Designing a minibinder for a UbiC transcription regulator-associated domain

The target is a UbiC transcription regulator-associated domain-containing protein from Paraburkholderia.

Target sequence: MLCVRKTIWMDDAPIMHDTTYLSPDIGNEVVDEFGERFVVDALVRHSIHVTKTHLVIDAAPASAEVEEIFGIPNGYPMLRRLYRMVTSDPGITVYGVLQAPFDRLACTVDFP

Starting binder: MKEYEMKVLYKGKEYVFVVDAEQEDDITTFTISLEYNGKVLKEMELEVKNTKDNPAVIFAAIKALILELLASVFGYRTDSERES

However plausible they seem, all structures and binding effects here are computed, not measured.

What does A64L+E83T+S84N do to the starting binder?

Result: This candidate is a better predicted binder and becomes the incumbent. In the binder's helix, Ala64 hardly reaches the target, whereas leucine nestles against its Leu79, Arg80 and Arg81. Near the binder's tail, Thr83 keeps a backbone hydrogen bond but gives up a salt bridge to target Arg5, and position 84 stays peripheral. Fuller packing may explain the gain, though no mutation is tested alone.

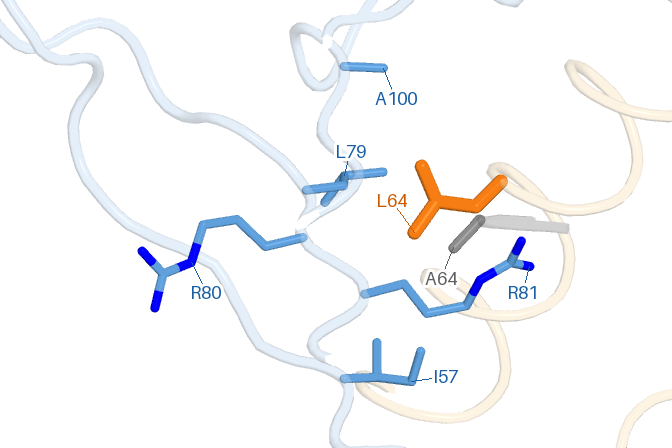
A64L beside target Leu79, Arg80 and Arg81, with the old side chain gray, the new one orange and target residues blue. Dashes in these pictures mark polar contacts in a single prediction; the text follows the consensus of the predictions, so the two can differ.

How does A60Q+A71E, in the helix, compare with the incumbent?

Result: By the model, it is far less likely to bind, and no reliable bound structure emerges. Ala60 rests on target Leu79, and Ala71 on target Met10 and Phe38. Larger, polar side chains probably fit these greasy spots badly.

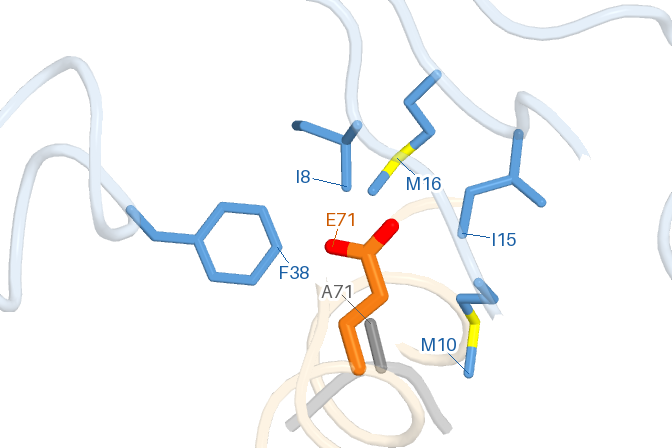
A71E near target Met10 and Phe38.

What follows from V8T+S72K, in the first strand and the helix?

Result: The candidate is a better predicted binder and takes over. Thr8 loosens valine's packing on target Leu105 and Cys107. Lys72, however, reaches farther than serine, lying against target Phe38 and forming a salt bridge with Asp41, which plausibly outweighs the loss.

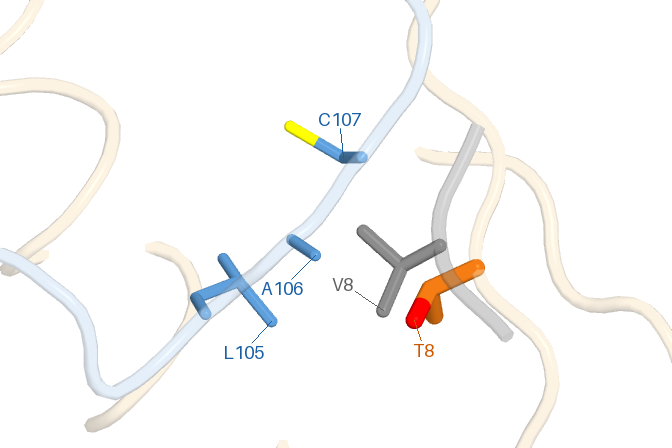
V8T near target Leu105, Ala106 and Cys107.

How does F74Y+R77E, in the helix and the fifth strand, fare?

Result: It is a poorer predicted binder. Tyr74 loses phenylalanine's faint touch on target Met10. Glu77 keeps the backbone bond to target Trp9 but loses arginine's packing on that ring and its salt bridge to Asp12. An acid near Asp12 may also be repelled.

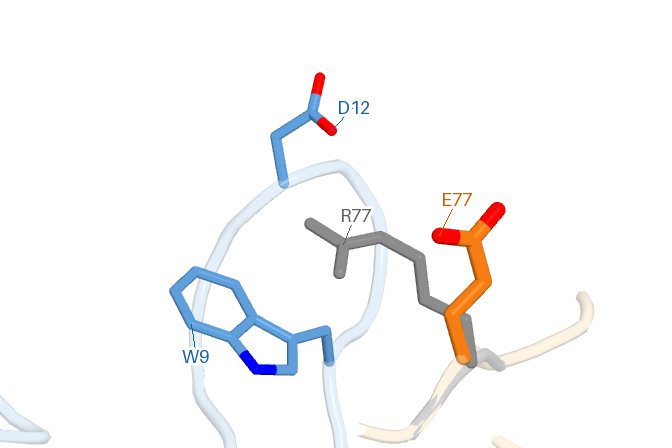
R77E near target Trp9 and Asp12.

What about V48I+R77L, in the fourth and fifth strands?

Result: The model makes binding much less likely. Ile48 only grazes target Leu55 and Ile57, where valine packs. Leu77 leaves target Trp9 and Asp12 for Lys6, Ile8 and the Gly35 to Arg37 stretch, while binder Tyr76 takes over the Trp9 pairing. The strand seems to have slipped out of register.

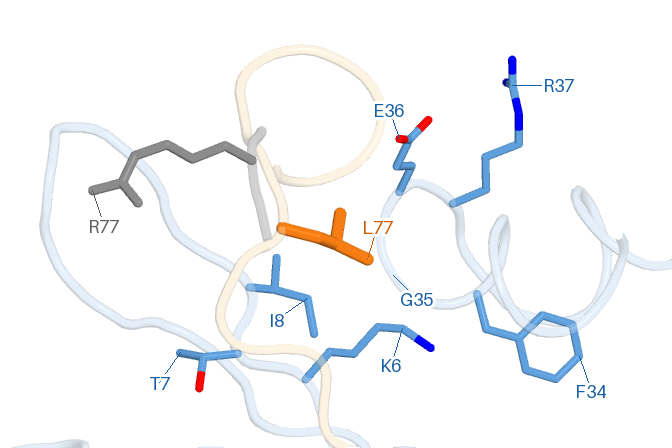
R77L among target Lys6, Ile8, Gly35, Glu36 and Arg37.

What is the effect of the helix mutations A61S+E68A?

Result: This is a far poorer predicted binder. Ser61 still meets target Ile57, but puts a polar group against hydrocarbon. Ala68 still touches target Phe38, yet cannot make glutamate's salt bridge to Arg81. Either change could be costly.

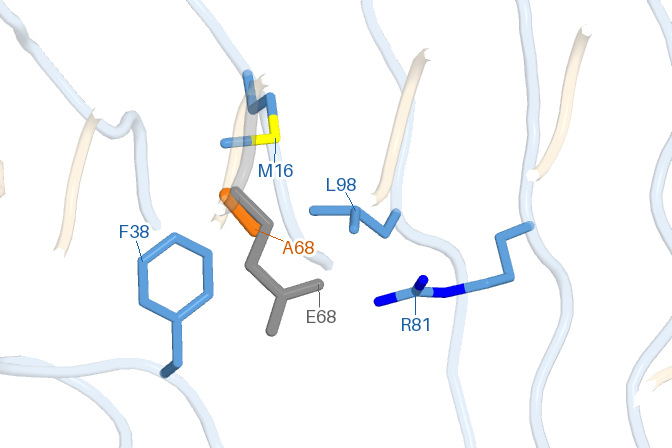
E68A near target Phe38 and Arg81.

Where does K7R+E81K, in the first and fifth strands, leave the design?

Result: It is about as likely to bind, by the model, and the incumbent stays. Arg7 gains a salt bridge to target Asp110, without evident benefit. Both positions keep their backbone bonds, to target Thr108 and Arg5 respectively, and these may matter more than the side chains.

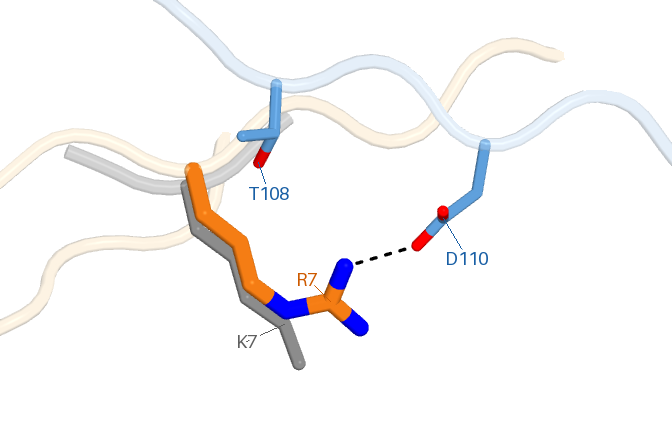
K7R near target Thr108 and Asp110.

How does M6L+V57R, in the first strand and the helix, perform?

Result: The model rates it more likely to bind, so both mutations are kept. Leu6 covers target Cys107 and Val109 as methionine does, with less flexibility. Binder Arg57 preserves valine's packing on target Ile57 and adds a hydrogen bond to its backbone. That bond comes and goes in later candidates, so it is an uncertain explanation.

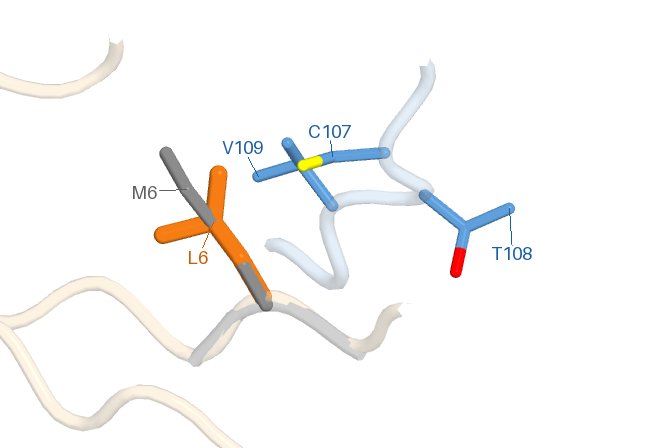
M6L beside target Cys107, Thr108 and Val109.

What happens with E5K+A61H, in the first strand and the helix?

Result: A much poorer predicted binder results. Lys5 removes the like-charge pairing of Glu5 with target Asp110, but also loses the backbone bond there. His61 still touches target Ile57, while binder Lys49 loses its backbone bond to target Leu55. Histidine may be too bulky for alanine's place.

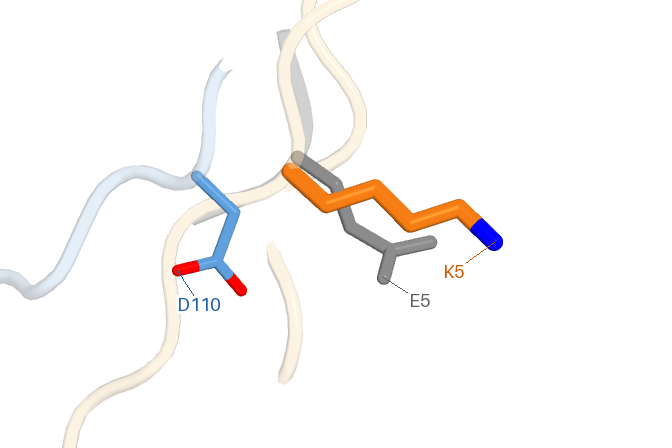
E5K near target Asp110.

How does the helix respond to L64D+E68D?

Result: Binding becomes far less likely, by the model. Both aspartates form salt bridges with target Arg81, and Asp68 still touches Phe38, but Asp64 gives up leucine's packing on target Met16, Leu79 and Arg80. A charge pair probably cannot repay burying an acid, and aspartate also favors helices less.

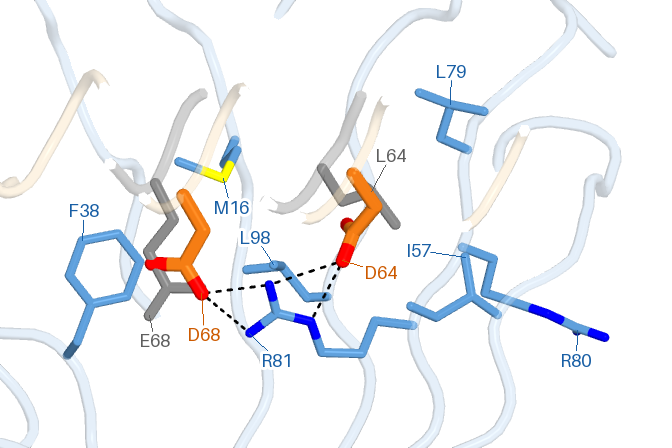
L64D+E68D near target Met16, Phe38, Leu79 and Arg81.

What comes of I58T+R82V, in the helix and the fifth strand?

Result: It is a better predicted binder and replaces the incumbent. Position 58 has no lasting target contact either way. Val82 trades arginine's polar links to target Asn28 and Asp32 for packing on Val4, while keeping Val31. A nonpolar, strand-favoring residue plausibly suits this patch.

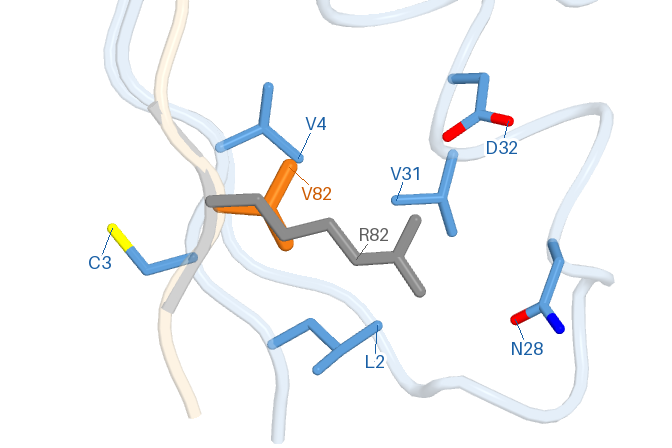
R82V near target Val4, Asn28, Val31 and Asp32.

How does L64H+L70A, both in the helix, compare?

Result: By the model, it is less likely to bind. His64 hydrogen-bonds to the backbone of target Leu79 and Arg80 and reaches Leu98 and Gln99, but leaves Arg81. Ala70 largely surrenders leucine's hold on target Met10 and Leu105. The new polar bonds apparently do not offset the lost nonpolar packing.

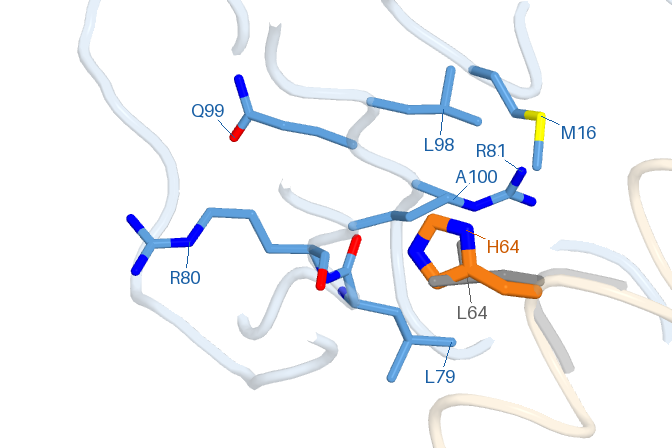
L64H among target Leu79, Arg80, Arg81, Leu98 and Gln99.

What does E68L+A71V do in the helix?

Result: The candidate is a far poorer predicted binder. Both new side chains lie on target Met16 and Phe38, but position 68 loses its salt bridge to target Arg81 and position 71 leaves target Met10. Added hydrophobicity may simply crowd the site while depriving Arg81 of its partner.

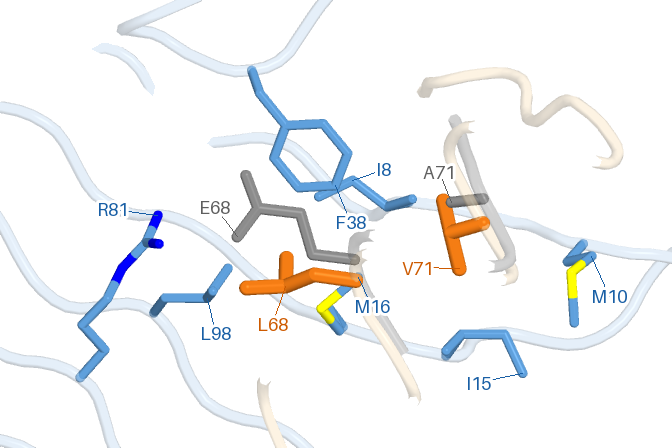
E68L+A71V near target Met10, Met16, Phe38 and Arg81.

What about R57S+R77G, in the helix and the fifth strand?

Result: The model finds it much less likely to bind. Ser57 retains contact with target Ile57 and hydrogen-bonds to its backbone. Gly77 keeps the backbone bond to target Trp9, but has no side chain to cover the ring or reach Asp12, and its flexibility may weaken the strand.

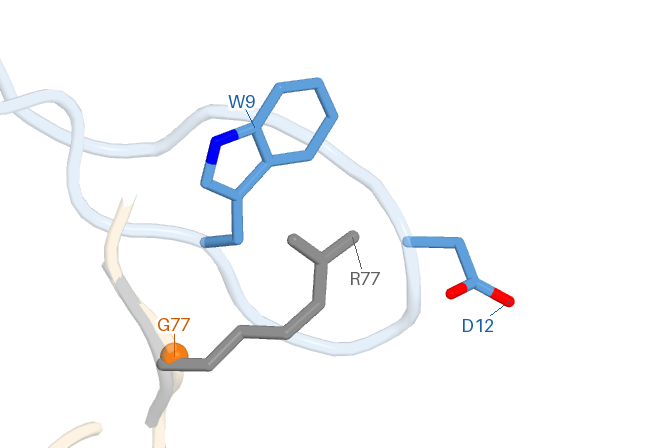
R77G near target Trp9 and Asp12.

How does K11L+A60L, in a loop and the helix, fare?

Result: As a predicted binder it is much poorer. Leu11 forfeits lysine's salt bridge to target Asp11. Leu60 reaches target Asp58 as well as Leu79, but its bulk may keep the helix from seating closely.

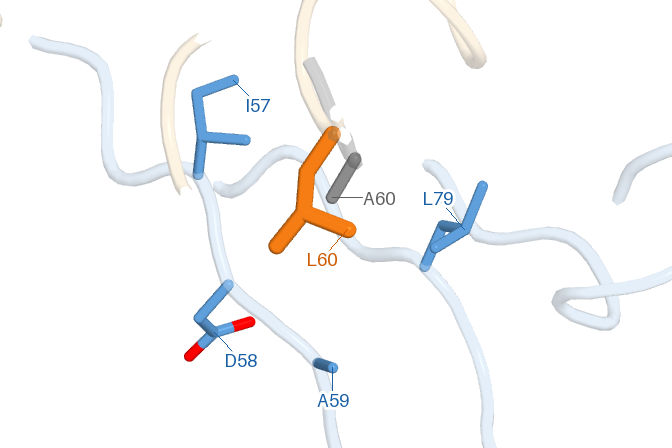
A60L near target Asp58 and Leu79.

What follows from E3A+D79E, near the N-terminus and in the fifth strand?

Result: It is a comparable predicted binder, and the incumbent stands. Ala3 loses only a glancing contact with target Pro112. Glu79 keeps the backbone bond to target Thr7 and packs on Trp9 where aspartate hydrogen-bonds to it, seemingly an even exchange.

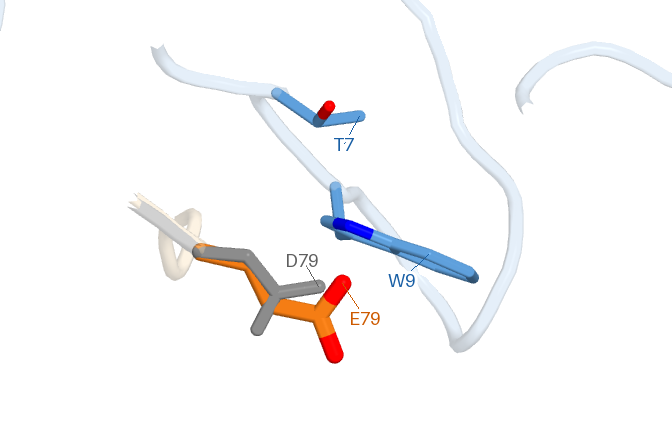
D79E beside target Thr7 and Trp9.

What is the effect of V48H+A60G, in the fourth strand and the helix?

Result: This candidate is far less likely to bind, by the model. His48 keeps only Ile57 of the target's Leu55, Val56 and Ile57 patch, which valine covers. Gly60 scarcely meets target Leu79 and may destabilize the helix. Both changes thin the nonpolar packing.

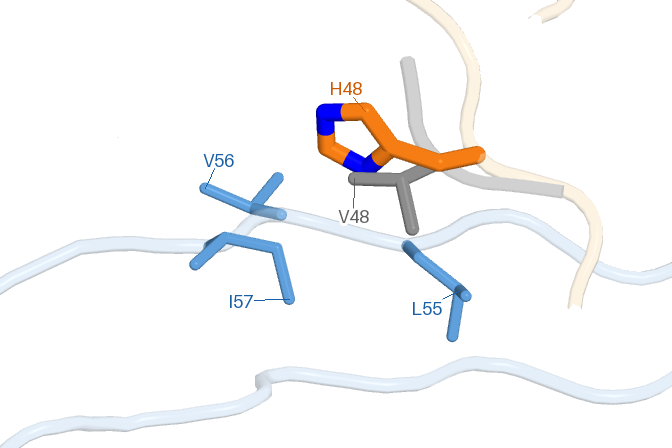
V48H beside target Leu55, Val56 and Ile57.

How does R57W+D79S, in the helix and the fifth strand, perform?

Result: It is a far poorer predicted binder. Trp57 still lies on target Ile57, and Ser79 retains aspartate's hydrogen bonds to target Thr7 and Trp9. Some contacts elsewhere shift, but those at the mutated sites do not explain the drop.

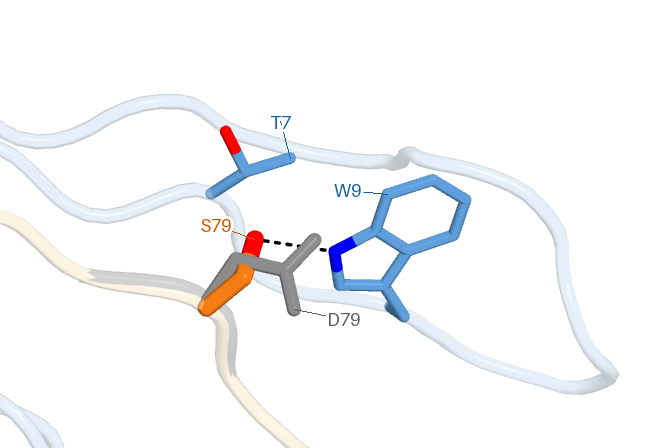
D79S beside target Thr7 and Trp9.

What happens with E5W+F59L+E81K, in the first strand, helix and fifth strand?

Result: The modelled likelihood of binding hardly moves, and the incumbent stays. Trp5 keeps the backbone bond to target Asp110 and packs on it and Pro112, while Leu59 loses phenylalanine's contact with target Val109. Lys81 still pairs with the backbone of target Arg5. Gain and loss may cancel.

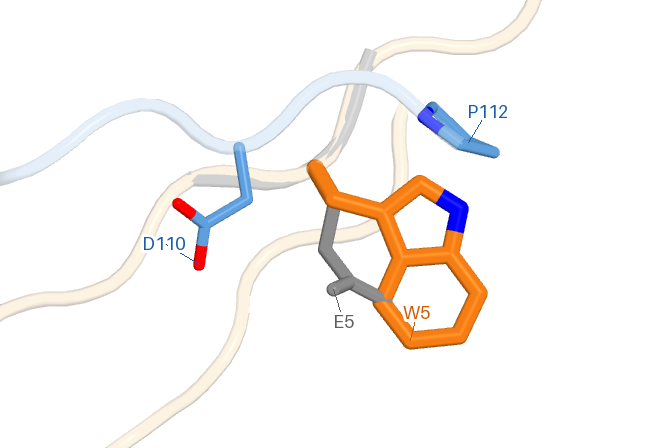
E5W near target Asp110 and Pro112.

The best design carries M6L+V8T+V57R+I58T+A64L+S72K+R82V+E83T+S84N. It is a far better predicted binder than the start, with a confidently modelled interface.

Its sequence: MKEYELKTLYKGKEYVFVVDAEQEDDITTFTISLEYNGKVLKEMELEVKNTKDNPARTFAAIKLLILELLAKVFGYRTDSEVTN

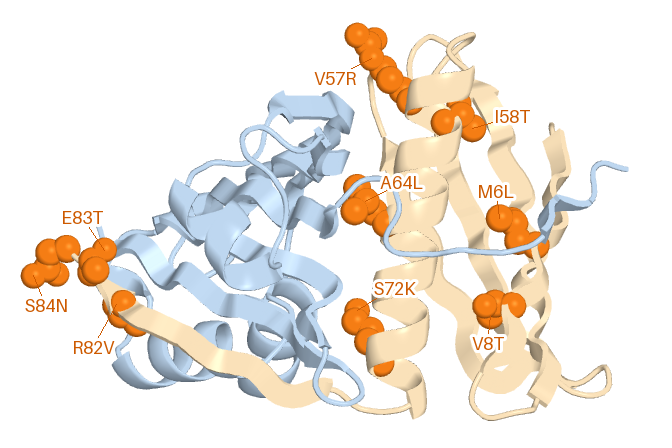
The final complex, with the target pale blue, the binder pale orange and side chains that differ from the start as orange spheres.

The predictions favor a binder that pairs its backbone with the target's strands and lays a helix on the nonpolar surface between them. Binder positions 5 and 7 pair with target Asp110 and Thr108, position 49 with Leu55, and positions 77, 79, 81 and 83 with Trp9, Thr7, Arg5 and Cys3. Side chains at 5, 7 and 81 tolerate some change.

Although mutations are only tested in combination, the model favors leucine at binder positions 6, 64 and 70, valine at 48 and 82, and alanine at the apparently tight positions 60, 61 and 71. It also favors the charged binder residues Glu68, Lys72, Arg77 and probably Lys11, facing target Arg81, Asp41, Asp12 and Asp11 respectively. The predictions argue against enlarging those alanines, placing glycine at 60 or 77, putting polar residues at 48 or 64, and giving up Glu68 or Arg77.